Student: The target is a bacterial HTH marR-type domain-containing protein, with this sequence: MGPTKNLSYLIHHLAGVMGKQSDQVLQEQLGIGLSQYKILMVLEWNPRVQQKSIGDSLGQTEASISRQIKLLKAKGLLVSKTDPSNRRKHITAPTPLGMQITEAATDILRRSFDPDFASLGDDQLLQLTAGLQHLHRLTCKPGKPGACDHQLGL

The starting design is this minibinder: VADDFSGFSAEEAREVAERIRRRLERYYGGDPELVRRIRAIRENAKNPQDKLAQLVRLAKEYFL

A model of the two together, with the target as the first chain:
Amino acid sequence: MGPTKNLSYLIHHLAGVMGKQSDQVLQEQLGIGLSQYKILMVLEWNPRVQQKSIGDSLGQTEASISRQIKLLKAKGLLVSKTDPSNRRKHITAPTPLGMQITEAATDILRRSFDPDFASLGDDQLLQLTAGLQHLHRLTCKPGKPGACDHQLGL
Amino acid sequence: VADDFSGFSAEEAREVAERIRRRLERYYGGDPELVRRIRAIRENAKNPQDKLAQLVRLAKEYFL
């Protein structure tokens, strides 16, 4: 099947290139990386999520997530307090500055890539999106490595 | 379950859900499919914590 010979390479390569470029532009403009942006978003949605679950979702060790959370706290982007329902646990959530930083990061990422996506025109962009959604449904099955049901641990 | 928000108060769940909804609409509100999915969540959610869980799943698709 001729169309499939190049598709796997393109998906892997684009994901890698966009990830590196996202990380670089966020570091340059905001002083946080792509991983730290994602950590902030997850904790905004569920301040009670376990660090191991964040690590599993992002493909990182719990130790790496713990270190990044400490850095984000030191920058004033996260704050922790004791969970009222379990004094041995902490609730960790973005500060107002942390939420401003995630909004700024989303703006930067959209400005960085939206013009490239828009250059396809509406029809081609819709077809590409639908194709990727179809492939995502076929590949992101329960129990498979990297499946969506195991990501973010929320 | 890792996406269980039953430990959130109703007020806390509403606040986080509304923040997620506003960000989704700010960045992707021109997508009619997103607007339809947000409306369906609002109309069909069983309680504020369920609404939050559904909006978080939607936000994963758009932001992560």
């Amino acid at each position: 099947m001729g169309p499939t010979k190049n598709l796997s390479y393109l998906i892997h390569h684009l994901a890698g290139v966009m990830g590196k470029q996202s990380d670089q532009v966020l570091q340059e403009q905001l002083g946080i990386g792509l991983s730290q942006y994602k950590i902030l978003m997850v904790l905004e949605w569920n301040p009670r999520v376990q660090q191991k679950s964040i690590g599993d979702s992002l493909g990182q060790t719990e130790a790496s997530i713990s270190r990044q959370i400490k850095l984000l706290k030191a920058k004033g982007l996260l704050v922790s307090k004791t969970d009222p329902s379990n004094r041995r646990k902490h609730i960790t959530a973005p500060t107002p500055l942390g939420m401003q930083i995630t909004e700024a990061a989303t703006d930067i990422l959209r400005r960085s890539f939206d013009p490239d996506f828009a250059s396809l025109g509406d029809d081609q962009l819709l077809q590409l999106t639908a194709g990727l959604q179809h492939l995502h449904r076929l590949t992101c099955k329960p129990g498979k490595p990297g499946a969506c049901d195991h990501q973010l641990g929320l | 379950v890792a996406d269980d928000f039953s430990g959130f108060s109703a007020e806390e769940a509403r606040e986080v859900a509304e923040r997620i909804r506003r960000r989704l609409e700010r960045y992707y509100g021109g997508d009619p499919e997103l607007v339809r999915r947000i409306r369906a969540i609002r109309e069909n959610a069983k309680n504020p914590q369920d609404k939050l869980a559904q909006l978080v799943r939607l936000a994963k698709e758009y932001f992560l």

Tutor: Every structure and binding outcome here is a computed estimate, and none has been measured.

Student: The first trial is R23Y/R26N/F63W. What happens?

Tutor: It is expected to hurt badly. In the starting design, binder R23 forms salt bridges with target E44 and E103, binder R26 pairs with target E103 and D107, and binder F63 rests against target M41, W45 and T106. The variant has no reliable predicted pose. Removing two positive charges beside an acidic patch is a plausible cause, but the larger ring at 63 could also matter.

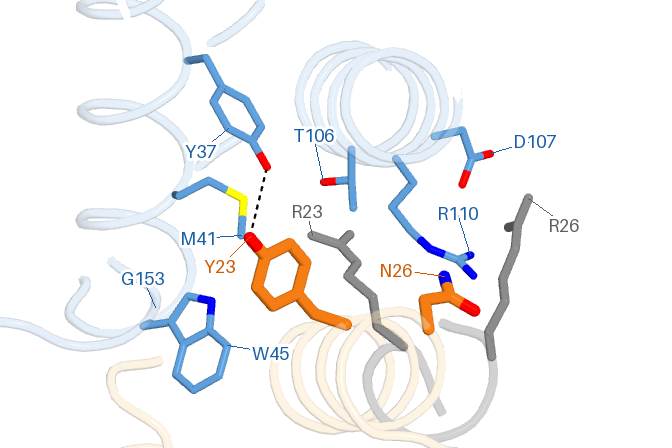
R23Y and R26N are shown with target residues including M41, W45 and D107, with old side chains in gray, new ones in orange and the target's residues in blue. Dashes in these pictures mark polar contacts in a single prediction; a bond that most other predictions lack is treated as absent in the text.

Student: What about A2E/A59V/F63V?

Tutor: Expect these to hurt a great deal, leaving the binder's placement uncertain. Binder A2 only grazes target G153 and L154, but binder A59 and F63 both lie against target W45. Valine might crowd the first spot and underfill the second, though the three effects can't be separated.

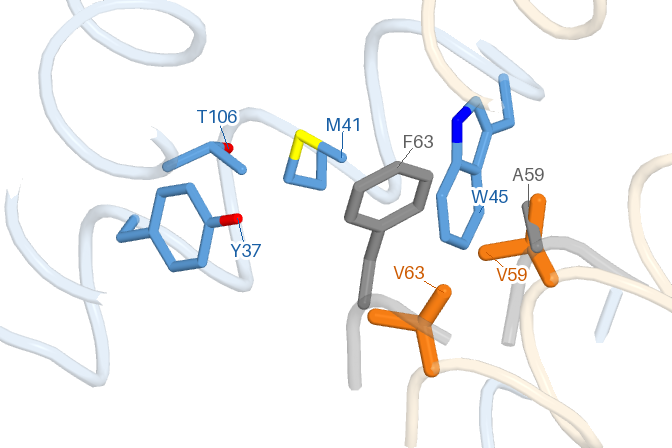
F63V and A59V are shown with target Y37, M41, W45 and T106.

Student: And A2I alone?

Tutor: That is expected to help, and it becomes the best design so far. Where alanine hardly reached the target, isoleucine nestles against target V42, V49 and S57, and its backbone hydrogen-bonds to target N46. Binder V1 and D4 gain backbone hydrogen bonds to target S53 and N46, while binder F5 reaches target W45. A few contacts go, including binder R26's salt bridge to target D107. The larger hydrophobic side chain seems to anchor the N-terminal loop.

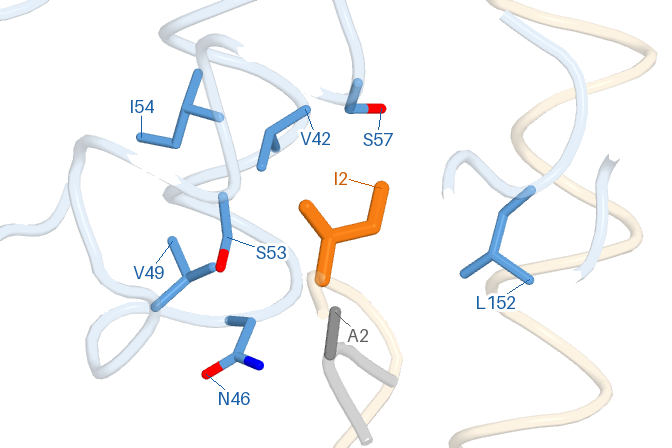
A2I is shown with target V42, N46, V49, S53 and S57.

Student: Keeping I2, what does I20T/Y28L/V56I do?

Tutor: It is expected to hurt severely. Binder I20 and V56 touch target W45, and binder Y28 leans on target R110. With all three replaced, no dependable pose emerges, so I can't tell which contact is at fault.

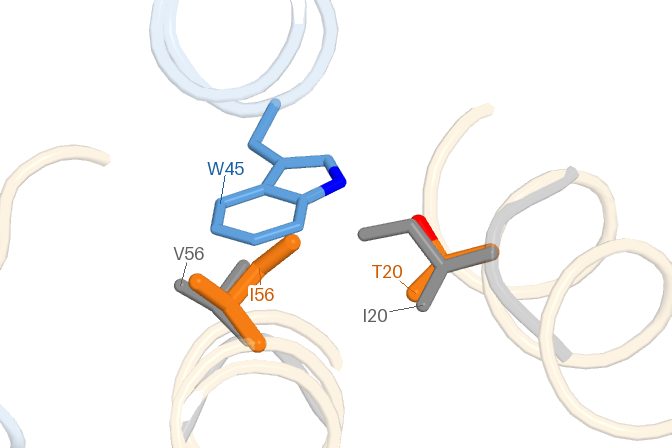
V56I and I20T are shown with target W45.

Student: How does D3P/R57K/L64V fare?

Tutor: This trial is expected to hurt heavily, again without a credible pose. Binder D3 and R57 have no lasting target contacts, whereas binder L64 sits against target K38, M41 and W45. A shorter valine may not reach them, or proline may distort the N-terminal loop.

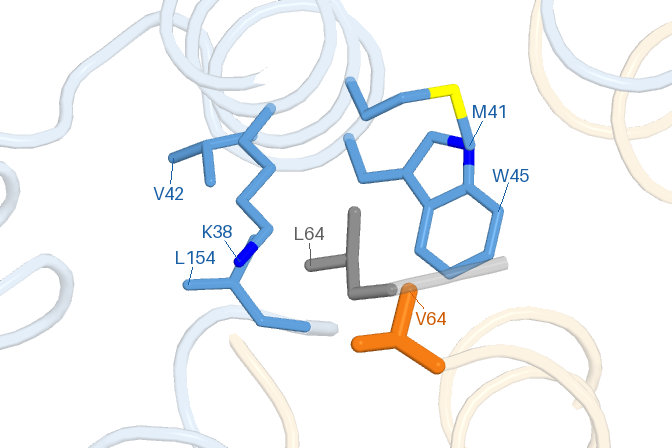
L64V is shown with target K38, M41, V42 and W45.

Student: What comes of R23A?

Tutor: This one mutation is expected to hurt greatly, and the complex is no longer predicted with confidence. Besides its salt bridges to target E44 and E103, the arginine hydrogen-bonds to target T102 and lies along target M41. Alanine has neither the charge nor the reach, which suggests that R23 is a central anchor.

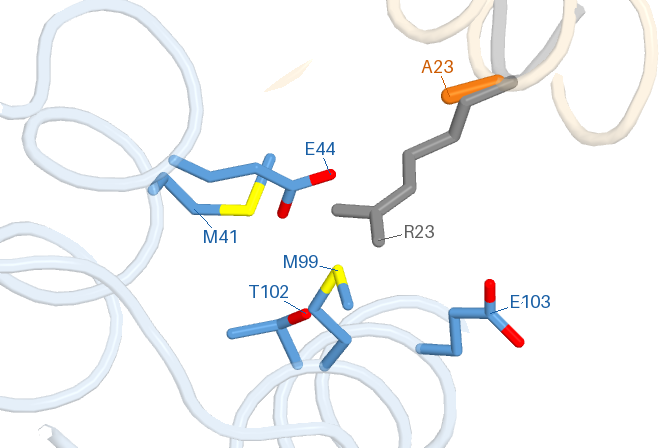
R23A is shown with target M41, E44, T102 and E103.

Student: And V16S?

Tutor: It is expected to hurt a lot. Valine presses against target W45, but serine only brushes target E44 and M99. The binder shifts, making new contacts with target P47 and R48 while binder I2 loses its hold on target V42 and N46. Serine probably offers the tryptophan too little nonpolar surface.

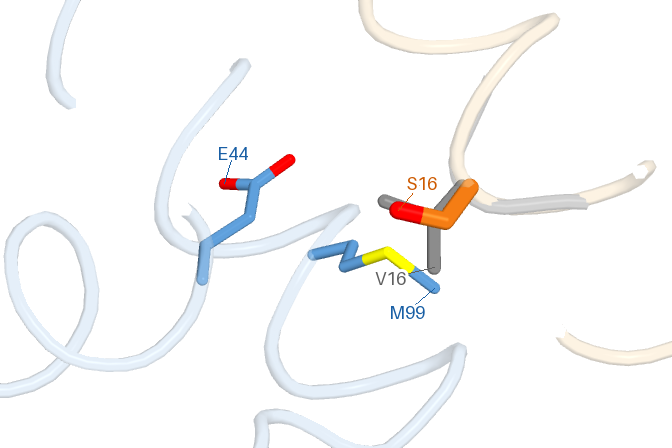
V16S is shown with target E44 and M99.

Student: What does Y27K do?

Tutor: The predictions have it hurting sharply, with no settled pose. Binder Y27 lies across target T106, D107 and R110 and hydrogen-bonds to target D107 and the backbone of target E103. Lysine might seem suited to those acids, but it lacks the flat ring and could be repelled by target R110.

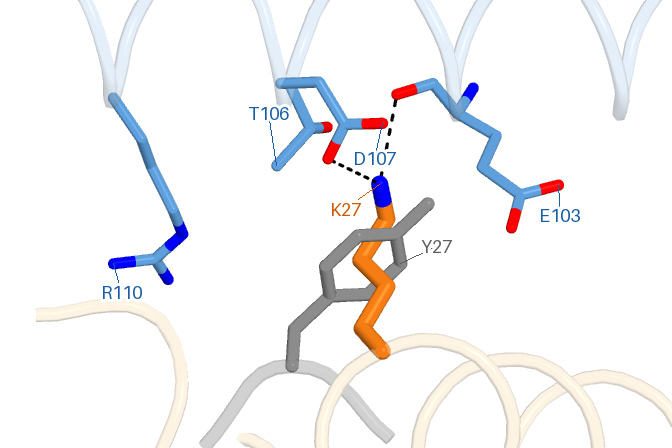
Y27K is shown with target E103, T106, D107 and R110.

Student: Suppose we take D3Y/K60N/F63Y.

Tutor: Together they are expected to hurt badly, and the pose is unresolved. Binder D3 has no steady partner, binder K60 touches target W45, and binder F63 sits among target M41, W45 and T106. A hydroxyl may be unwelcome in that largely nonpolar spot, but the other mutations could equally be responsible.

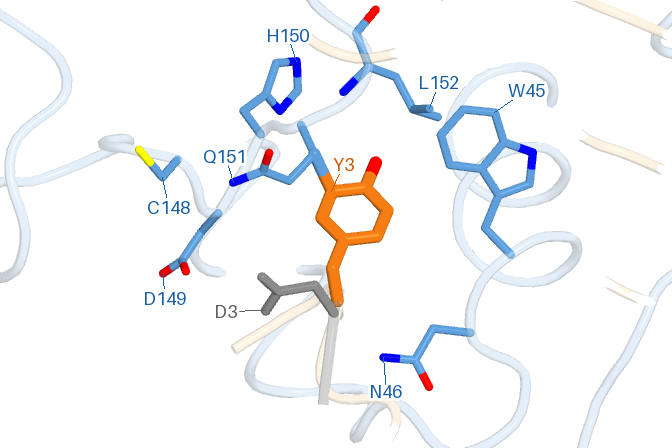
D3Y is shown with target W45, N46 and C148 through L152.

Student: What about V56I by itself?

Tutor: Even alone, it is expected to hurt severely. Isoleucine still touches target W45, as valine does, but binder V1, I2 and F5 lose contacts with target S53, V49 and W45, respectively. Perhaps the extra carbon crowds the tryptophan and unsettles the loop. This mutation could be enough to explain the I20T/Y28L/V56I outcome.

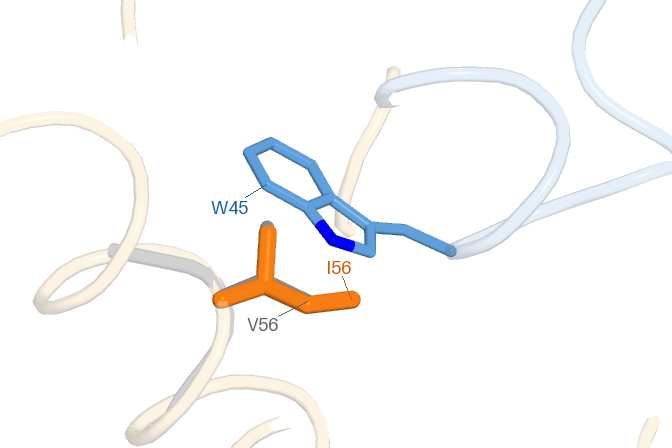
V56I is shown with target W45.

Student: How about V1M/R19M/L64M?

Tutor: That set is expected to hurt greatly, and no trustworthy pose comes out. Binder V1 bonds to target S53 through its backbone, binder R19 pairs with target E44, and binder L64 covers target K38, M41 and W45. Methionine cannot replace the salt bridge, which is one possible explanation.

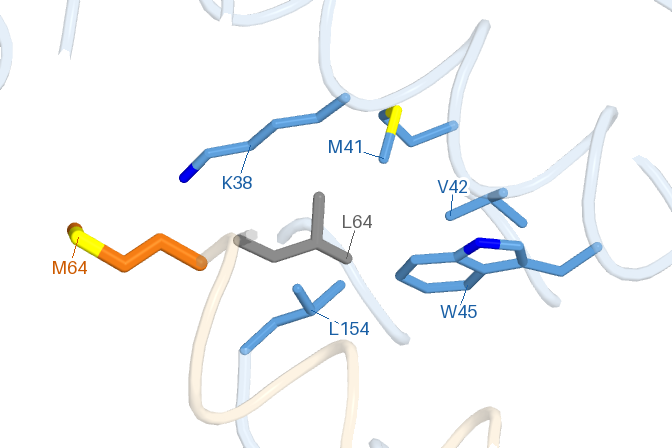
L64M is shown with target K38, M41, V42 and W45.

Student: And reversing a charge with R23E?

Tutor: Expect it to hurt heavily, with the binder's position left in doubt. Glutamate would face target E44 and E103, turning attraction into repulsion. Since alanine also fares poorly here, losing arginine's contacts is probably damaging even without that repulsion.

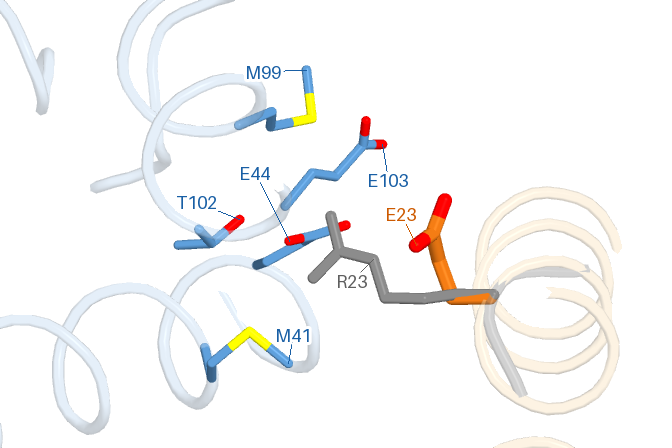
R23E is shown with target M41, E44, T102 and E103.

Student: What is the outcome for R19Y?

Tutor: It is expected to hurt a great deal. Binder R19's salt bridge with target E44 is beyond a neutral tyrosine, and the variant has no convincing pose. That suggests this edge of the acidic patch also wants a positive charge, although the ring's bulk may contribute.

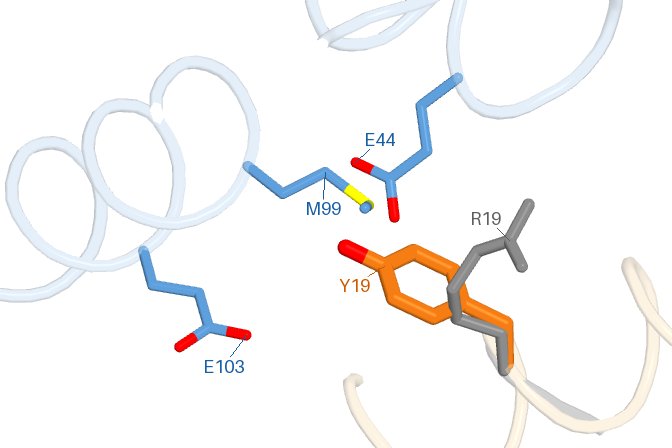
R19Y is shown with target E44, M99 and E103.

Student: What happens with I20T/R26K/E61Q?

Tutor: These are expected to help, and all three enter the best design so far. Binder Q61 settles against target L152 and L154, where glutamate had no stable contact. Binder K26 keeps arginine's salt bridge to target E103, while binder T20 only skims target W45, which isoleucine packed against. The new contact with the target's C-terminal tail may explain the gain, but no mutation can be credited separately.

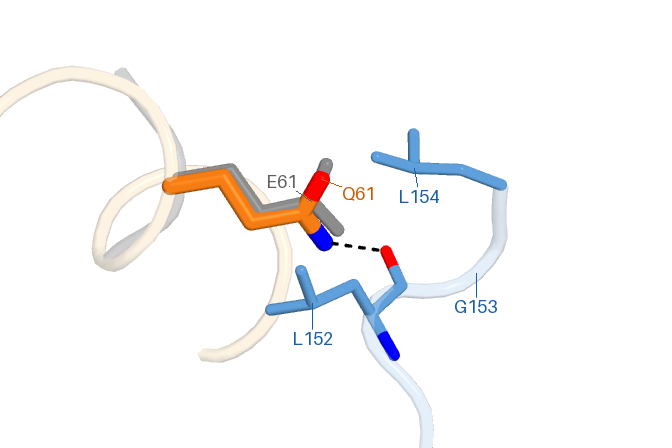
E61Q is shown with target L152, G153 and L154.

Student: From there, what does Y27W do?

Tutor: It is expected to hurt markedly. Tryptophan still touches target D107 and R110, but loses tyrosine's hydrogen bonds and its contact with target T106. The binder moves, and its I2 comes away from target V42, N46 and V49. New salt bridges elsewhere don't appear to compensate. The double ring is probably too bulky to sit as tyrosine does.

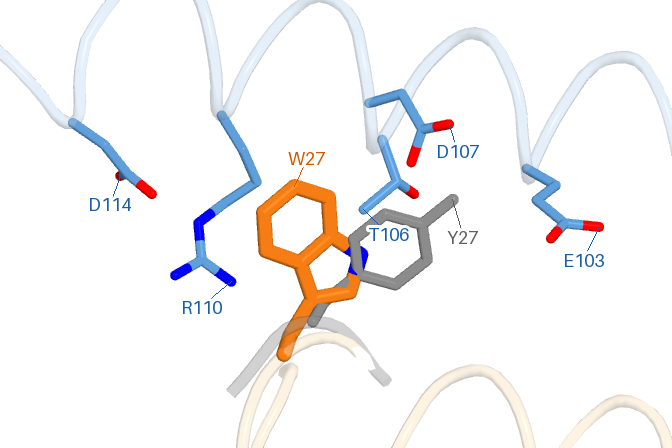
Y27W is shown with target E103, T106, D107 and R110.

Student: And V1S/E43A/K60A?

Tutor: This combination is expected to help, so it is now the best design so far. Binder S1 keeps the backbone hydrogen bond to target S53 and adds contact with target H150. Binder A60 touches target W45 as lysine did, and binder position 43 has no steady target contact before or after. Binder Q61 also gains a hydrogen bond to the backbone of target G153. A closer fit to the tail may be the benefit, though which mutation brings it is unclear.

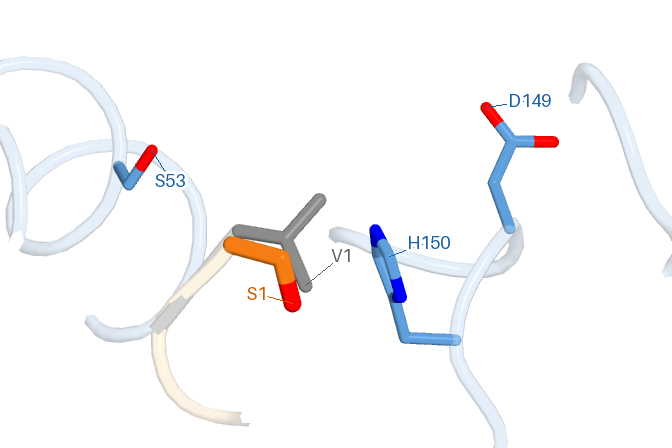
V1S is shown with target S53, D149 and H150.

Student: How does F5A/R23V/L64E turn out?

Tutor: It is expected to hurt badly, with no reliable placement. Binder F5 loses the ring that meets target W45 and N46, binder R23's salt bridges become impossible, and glutamate replaces binder L64 beside hydrophobic target V42 and W45. Given the earlier trials, losing R23 might suffice.

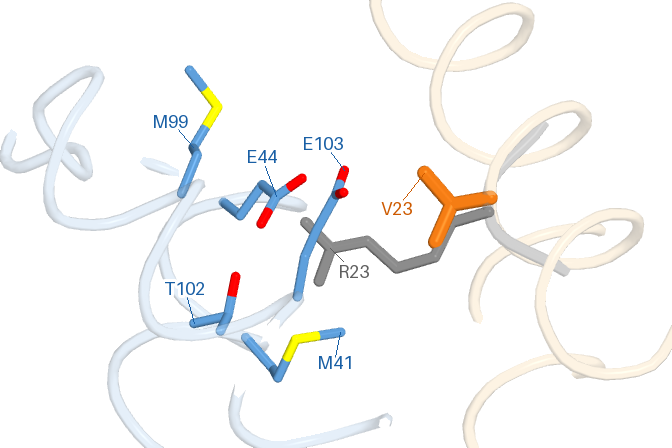
R23V is shown with target M41, E44, T102 and E103.

Student: What about S1G/V16T/Y27F?

Tutor: It is expected to make little difference, so these mutations are not kept. Binder G1 loses serine's contacts with target S53 and H150, retaining only a light touch. Binder T16 stays against target W45, perhaps because threonine, unlike serine, keeps valine's branched shape. Binder F27 still covers target T106, D107 and R110 without tyrosine's side-chain hydrogen bonds, while binder R23 loses its salt bridge to target E103. The ring may matter more than the hydroxyl, although the mutations could offset one another.

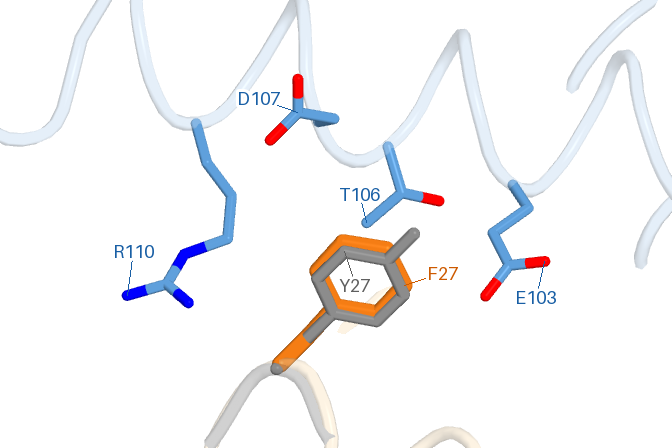
Y27F is shown with target E103, T106, D107 and R110.

Student: Which design is best overall?

Tutor: The one carrying V1S/A2I/I20T/R26K/E43A/K60A/E61Q. It is predicted to bind far better than the start, with a confidently modelled interface. Its sequence is: SIDDFSGFSAEEAREVAERTRRRLEKYYGGDPELVRRIRAIRANAKNPQDKLAQLVRLAAQYFL

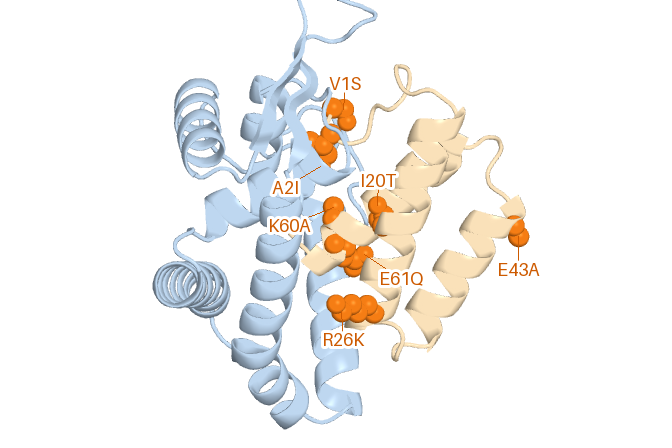
The final complex is shown with the target in pale blue, the binder in pale orange and side chains that differ from the start as orange spheres.

Student: So what does this target want from a binder?

Tutor: The predictions favor a close-fitting, mostly nonpolar surround for target W45, supplied by binder F5, V16, V56, A59, A60, F63 and L64. Size appears important: serine at 16 and isoleucine at 56 are each expected to hurt badly. Keeping F63 and L64 is prudent, though neither is ever changed alone.

Opposite target E44 and E103, they favor positive charge: arginine at binder 19 and 23, and lysine or arginine at 26. Against target T106, D107 and R110, binder 27 seems to need a single aromatic ring, tyrosine or possibly phenylalanine.

They also favor hydrophobic isoleucine at binder 2, reaching target V42 and V49. Binder S1 and Q61 meet the target's tail, but their support comes only from combined mutations. Above all, the predictions argue against removing or reversing the charges at binder 19 and 23, putting lysine or tryptophan at 27, or crowding target W45.